# Mutating a nanobody against a DUF7736 domain-containing protein

The surface this nanobody covers on its target, a DUF7736 domain-containing protein, is largely helical. A histidine and two prolines lie near a pair of arginines. Elsewhere, a leucine sits beside glutamines, and the C-terminal stretch offers an oily patch of isoleucine and phenylalanines.

Target sequence: MTSSRKEFPMATVLTVVTGTFLVPLQQVQDLVQHMTGGPVPPHLIRQASRACRDYLREQYGWMAGVSLNPDEEDSAKWLAYWEKERGATMGVPVMPQGRFVIADPIAEFAKAGGFGGDQ

Starting nanobody: QVQLVESGGGLVQPGGSLRLSCAASGFTFSDYDMIWVRQAPGKGPEWIAYITSGGNTYRDDSTKGRFTISRDNAKNTLYLQMTSLKPEDTALYYCARFKDDSGDSFYRGPGTQVTVSS

Predicted complex (target, then binder):
Amino acid sequence: MTSSRKEFPMATVLTVVTGTFLVPLQQVQDLVQHMTGGPVPPHLIRQASRACRDYLREQYGWMAGVSLNPDEEDSAKWLAYWEKERGATMGVPVMPQGRFVIADPIAEFAKAGGFGGDQ
Amino acid sequence: QVQLVESGGGLVQPGGSLRLSCAASGFTFSDYDMIWVRQAPGKGPEWIAYITSGGNTYRDDSTKGRFTISRDNAKNTLYLQMTSLKPEDTALYYCARFKDDSGDSFYRGPGTQVTVSS
Repeated sequence: MTSSRKEFPMATVLTVVTGTFLVPLQQVQDLVQHMTGGPVPPHLIRQASRACRDYLREQYGWMAGVSLNPDEEDSAKWLAYWEKERGATMGVPVMPQGRFVIADPIAEFAKAGGFGGDQ
Repeated sequence: QVQLVESGGGLVQPGGSLRLSCAASGFTFSDYDMIWVRQAPGKGPEWIAYITSGGNTYRDDSTKGRFTISRDNAKNTLYLQMTSLKPEDTALYYCARFKDDSGDSFYRGPGTQVTVSS
């Protein structure tokens, strides 16, 4: 469970780390569901991805300096560089329980009374 | 000023169909993800269908195959096509927008009532 590591393409990992799309949203969903240990509905993928990014940058020092500006860099060459340096895939840990706290906009709005209560 | 106005709800028999519409104004509609949320009596709100600004669609498993979300960015309109309606689909249906899943970007309309009853 918490000791489980699963292999993911470096492209998927670096999409999470940089916040720049290198892969489709479904592949990001797969990674963040693994790291958070539970279902991540599509509307929460970006929130989960940010939490996963923070955790990955904490666990892997080399990721702290990794960034991509697709307006100034060739994304394919950039990715190829990192795949050569760090591998085509990597083992990704599950985050400790409680490290990610869902702040679902629907639930947050409901708590503020935004849906008119129990009708 | 941001507005979302849902329409197309009403009373329908089990097995029937409805098409919900949501007219958007006061923001750049094409920049936002959109979501249909429903709230049945005595229950909390639940997401049922989600469409990204880029047009990719997702549905909650419980409604898979019966509800289809779509958008027309030229008309600033979001749609929910509902088929094979069941009494448990009775709820107030809200259209909502958000960007970057931030609570600050979240906004929903007043909702349209769908009642499935024989």

Residues are numbered sequentially along each chain, not by an antibody scheme. Every structure and outcome here is a computer prediction, with nothing measured in a lab. Each candidate adds a mutation to the incumbent, the best design so far, and is compared with it.

## Candidate 1: Y50T

Q: Is the Y50T variant predicted to hold the target more tightly?

A: Seemingly not; its modelled grip loosens. In the binder's CDR2 loop, Tyr50 rests against target Pro42 and His43 and hydrogen-bonds to Arg46. Threonine is probably too short to do the same, and the variant cannot be placed reliably. Tyr50 stays.

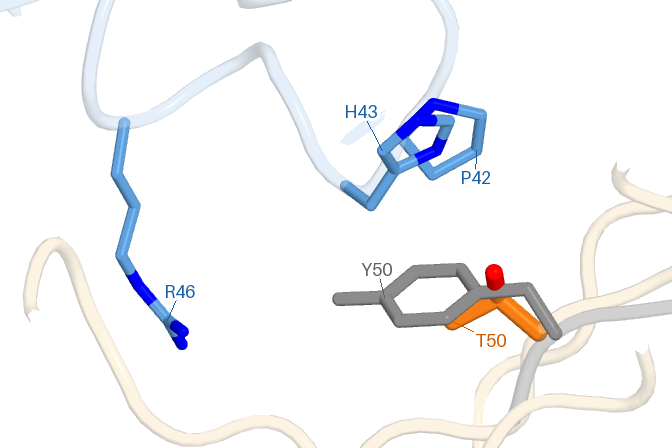
Y50T beside target Pro42, His43 and Arg46, with the old side chain gray, the new one orange and target residues blue. The close-ups each come from a single predicted structure, whose polar contacts are dashed; some don't hold up in repeat predictions, and the text doesn't count them.

## Candidate 2: D31S

Q: Does D31S improve predicted binding, or is it a liability?

A: Neither; it's about neutral. This CDR1 position makes no lasting target contact as aspartate or serine, which likely explains the indifference. The incumbent stands.

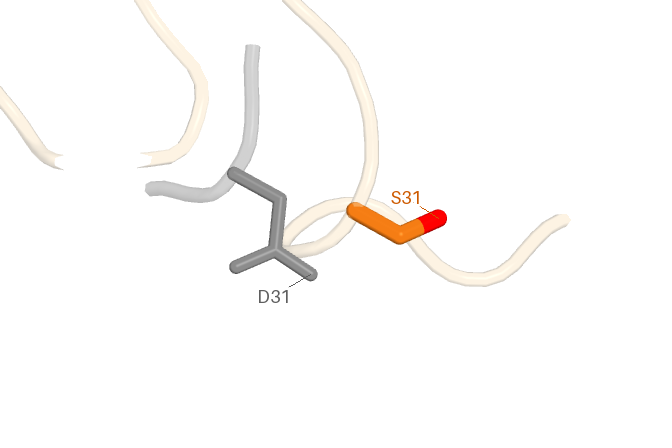
D31S, with no target residue near enough to draw.

## Candidate 3: D33L

Q: How does D33L affect the computed favourability of binding?

A: It drops sharply. Asp33 in CDR1 forms a salt bridge with target Arg46. Leucine is similar in size but cannot pair with a charge, and no dependable binding arrangement emerges. Asp33 is retained.

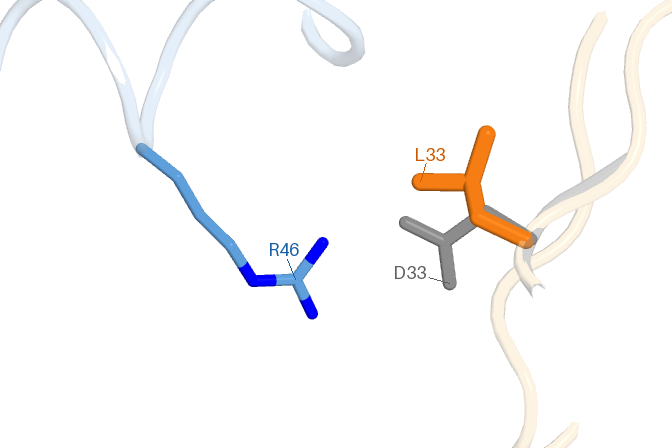
D33L near target Arg46, with the variant overlaid on the incumbent's pose.

## Candidate 4: Y50E

Q: What is the expected affinity change for Y50E?

A: A decrease. Glutamate could in principle pair with target Arg46, but it lacks the flat ring that lies against Pro42 and His43. The binder's placement becomes uncertain, suggesting that charge cannot replace that packing.

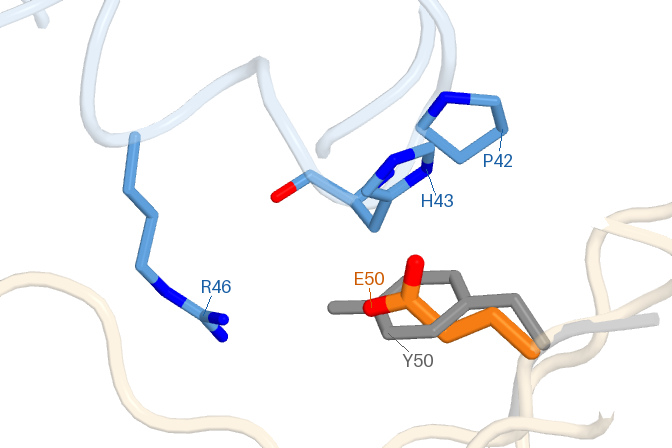
Y50E overlaid on the incumbent's pose, beside target Pro42, His43 and Arg46.

## Candidate 5: D100K

Q: Is D100K tolerated without loss of predicted affinity?

A: No, the computed loss is large. Asp100 in CDR3 holds target Arg50 through a salt bridge and a backbone hydrogen bond. Lysine reverses the charge and probably repels the arginine. No convincing complex results, and the starting design remains the incumbent.

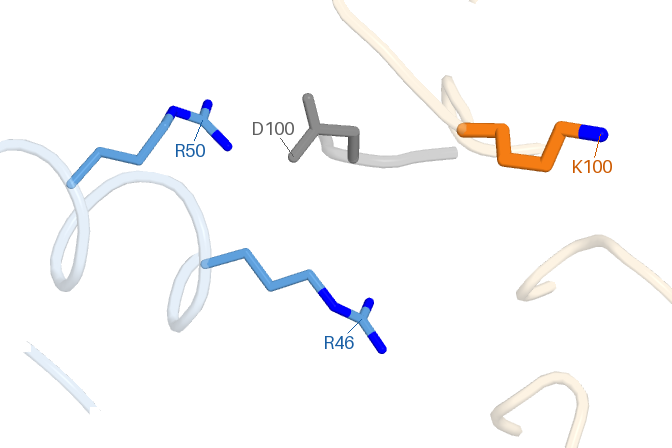
D100K overlaid on the incumbent's pose, near target Arg46 and Arg50.

## Candidate 6: Y58F

Q: Does the Y58F variant hold on more tightly in the model?

A: Seemingly yes. Tyr58 in CDR2 touches target Leu25 and Pro42. Phenylalanine keeps both and adds Gln26, Gln29 and Ile45, perhaps because the ring settles more snugly without its hydroxyl.

Binder Asn56 and the backbone of Thr57 also gain hydrogen bonds to target Gln26. Binder Asp101 loses its salt bridge to target Arg50, and some packing on the oily patch goes too. Y58F is carried forward.

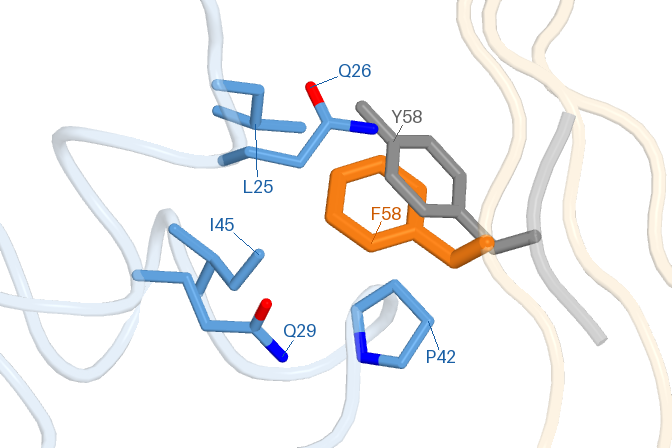
Y58F among target Leu25, Gln26, Gln29, Pro42 and Ile45.

## Candidate 7: F58T

Q: Does F58T help modelled binding, or is it a liability?

A: It's a liability. The small threonine still meets target Leu25 and Gln26 but no longer reaches Gln29, Pro42 or Ile45. The neighbouring hydrogen bonds to Gln26 also vanish, so the ring may help position this part of CDR2.

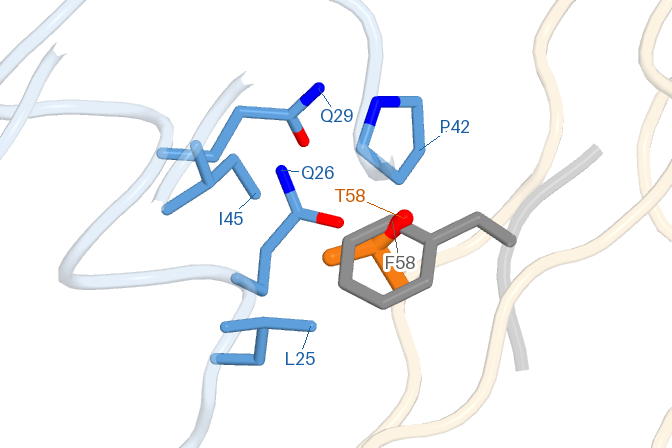
F58T with target Leu25, Gln26, Gln29, Pro42 and Ile45.

## Candidate 8: Y50N

Q: What does Y50N do to the predicted favourability of binding?

A: It goes down steeply. Asparagine can form hydrogen bonds, but it presumably cannot cover target Pro42 and His43 as tyrosine does. The model finds no trustworthy way to seat the binder.

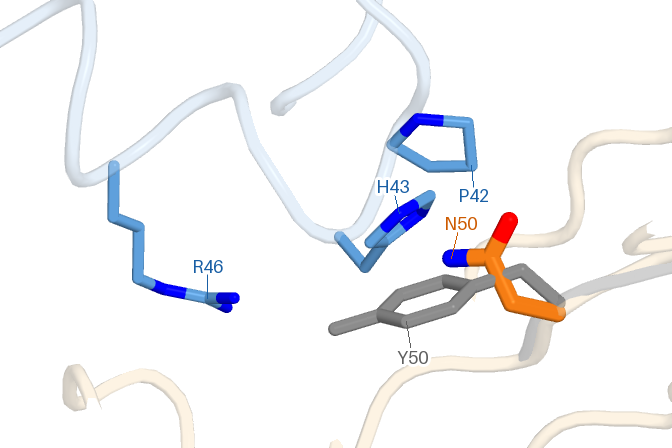
Y50N overlaid on the incumbent's pose, with target Pro42, His43 and Arg46.

## Candidate 9: T57Y

Q: What affinity change is expected from T57Y?

A: A decrease. Thr57 in CDR2 bonds to target Gln26 through its backbone, whereas tyrosine only grazes that residue. Hydrogen bonds from binder Asn56 and Tyr50 also disappear, though packing on the oily patch grows. The bulkier side chain may disturb the loop's fit, and Thr57 stays.

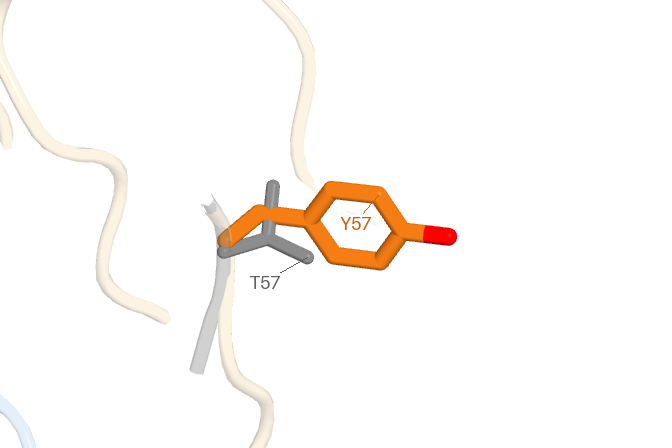
T57Y, with the old binder overlaid on the new pose and no target residue close enough to draw.

## Candidate 10: Y50Q

Q: Can the binder tolerate Y50Q without losing modelled affinity?

A: No, it is predicted to lose a great deal. Glutamine is long and polar, but offers target Pro42 and His43 no aromatic face, and the binding geometry is left unresolved. Taken together, the replacements at this position suggest that the ring matters.

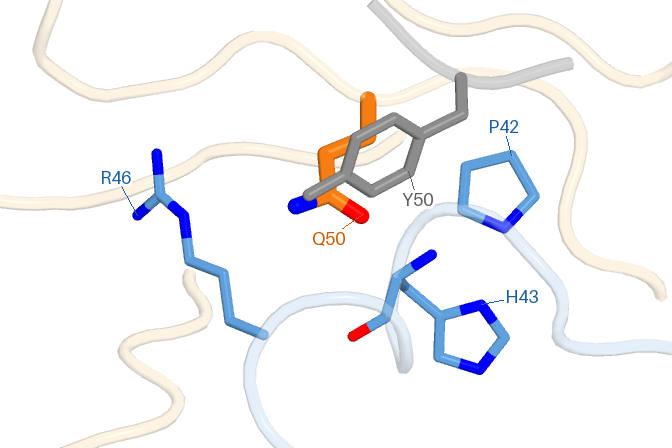
Y50Q next to target Pro42, His43 and Arg46.

## Candidate 11: F98N

Q: Is the F98N variant expected to grip more tightly?

A: Seemingly not; its predicted grip stays similar. Phe98 in CDR3 leans on target His43 and Pro105. Asparagine gives up Pro105 but stays against His43 and hydrogen-bonds to its backbone.

The binder shifts, trading some framework contact with target Phe115 for Phe109 and Ile106. Gains and losses may cancel, and the incumbent keeps Phe98.

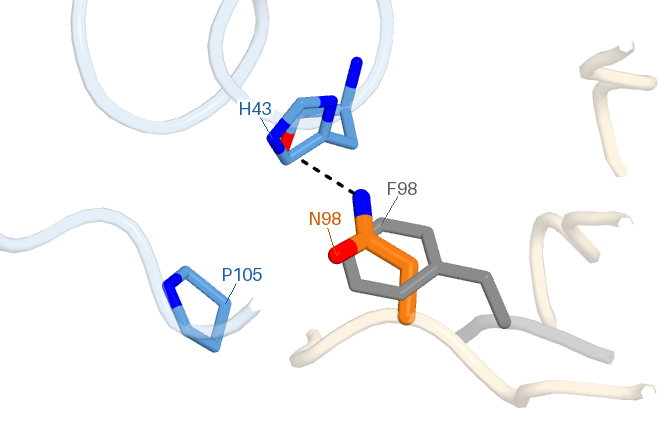
F98N beside target His43 and Pro105.

## Candidate 12: N56E

Q: Is N56E an improvement or a liability for computed binding?

A: It's an improvement. Asn56 in CDR2 hydrogen-bonds to target Gln26. The longer glutamate lies along Pro24, Leu25 and Gln26 and bonds to the backbone of the latter two. They begin a helix, where exposed backbone NH groups often welcome a negative charge, a plausible reason for the gain. N56E joins Y58F in the incumbent.

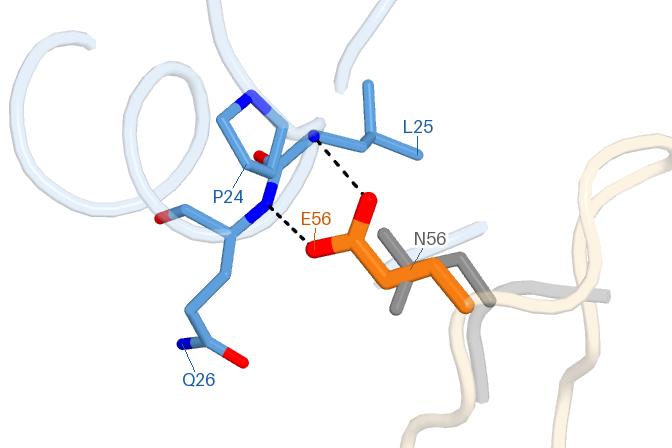
N56E against target Pro24, Leu25 and Gln26.

## Candidate 13: F106L

Q: How is the modelled favourability of binding affected by F106L?

A: It goes up. Phe106 in CDR3 contacts target Ile106, Phe109 and Phe115. Leucine, still hydrophobic but smaller, exchanges Phe115 for Pro105.

The loop may now sit better: the backbones of binder Ser102 and Gly103 gain hydrogen bonds to target Arg50 and Gln47, respectively, and binder Phe98 reaches target Arg46. Among the losses is binder Tyr50's hydrogen bond to that arginine, which therefore looks dispensable. F106L is carried forward.

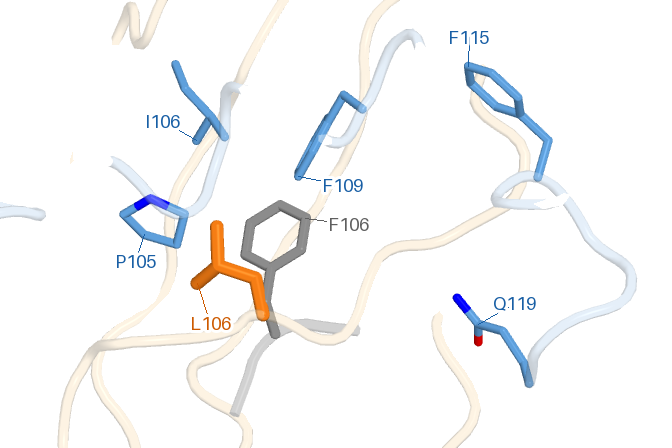
F106L among target Pro105, Ile106, Phe109, Phe115 and Gln119.

## Candidate 14: F58L

Q: What is the expected affinity change for F58L?

A: A decrease. Leucine preserves contact with target Leu25, Gln26 and Pro42 but misses Gln29. Being hydrophobic seems insufficient here without the ring's breadth.

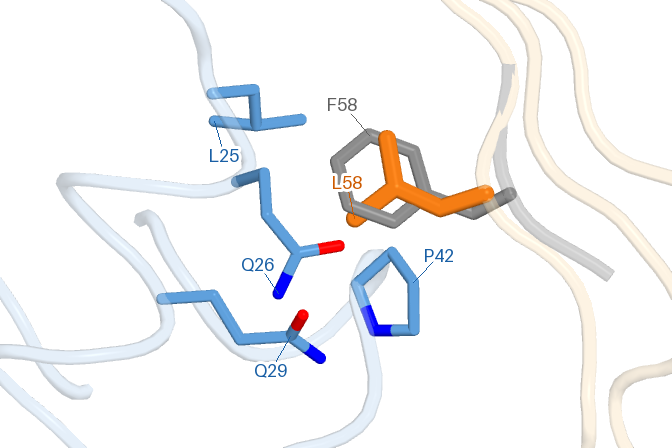
F58L with target Leu25, Gln26, Gln29 and Pro42.

## Candidate 15: F58Y

Q: Is F58Y, a return to the starting residue, tolerated without loss of predicted affinity?

A: No, computed affinity falls. Tyrosine adds a hydrogen bond to the backbone of target Gln26 but loses Gln29, while binder Glu56 stops packing against target Pro24 and Leu25. The new bond apparently does not repay the lost fit, so Phe58 stays.

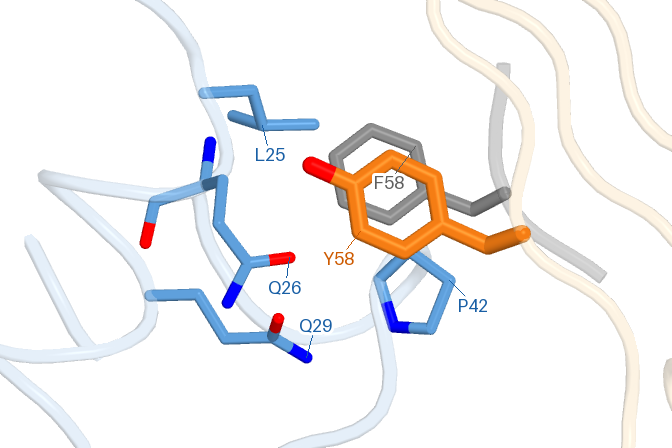
F58Y beside target Leu25, Gln26, Gln29 and Pro42.

## Candidate 16: F98H

Q: Is the F98H variant modelled to hold the target more tightly?

A: Seemingly not; its predicted hold weakens. The smaller, more polar histidine keeps target His43 but loses Arg46. Although some packing appears elsewhere, the backbone hydrogen bonds from binder Ser102 and Gly103 disappear. Phe98 may support the CDR3 arrangement that arrived with F106L, which would explain why it was replaceable earlier.

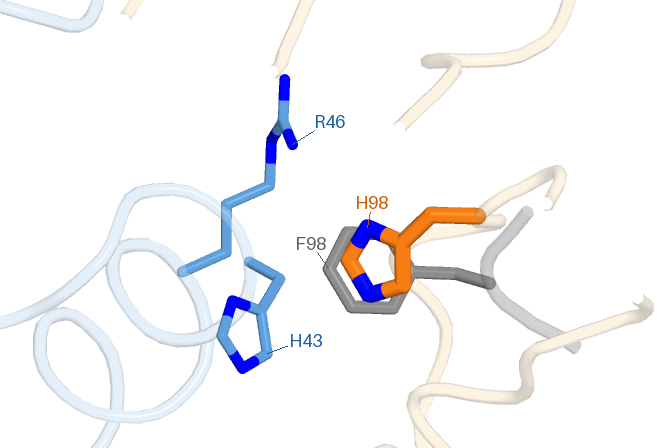
F98H near target His43 and Arg46.

## The design with N56E, Y58F and F106L

The best design overall combines these three mutations. It is predicted to bind far better than the starting nanobody, and its interface is modelled with confidence.

Final sequence: QVQLVESGGGLVQPGGSLRLSCAASGFTFSDYDMIWVRQAPGKGPEWIAYITSGGETFRDDSTKGRFTISRDNAKNTLYLQMTSLKPEDTALYYCARFKDDSGDSLYRGPGTQVTVSS

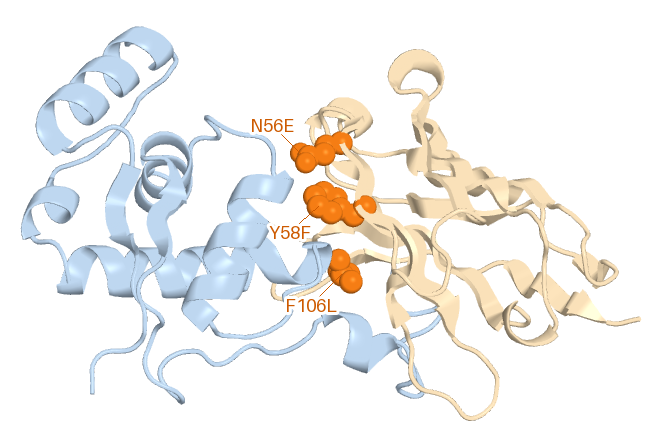
The whole final complex, with the target pale blue, the binder pale orange and the N56E, Y58F and F106L side chains as orange spheres.

## What this target wants from a binder

Near target Arg46 and Arg50, the predictions favour acidic side chains and backbone hydrogen bonds. Binder Asp33 pairs with Arg46, while Arg50's salt bridge comes from CDR3, through Asp104 in the final design.

Around target Pro42 and His43, they favour aromatic rings, supplied by binder Trp47, Tyr50 and Phe98. At the helix starting with target Leu25, they prefer glutamate at binder position 56 to reach the backbone, threonine over tyrosine at 57, and phenylalanine at 58.

On the oily patch around target Ile106 and Phe109, leucine is favoured over phenylalanine at binder position 106. Framework residues Val37, Pro45, Tyr94 and Arg108 complete the cover.

The predictions argue against removing the binder's charge at 33, reversing it at 100, or replacing Tyr50 with a non-aromatic polar residue. They also disfavour shrinking Phe58, restoring its hydroxyl, or placing histidine at 98 in the final CDR3.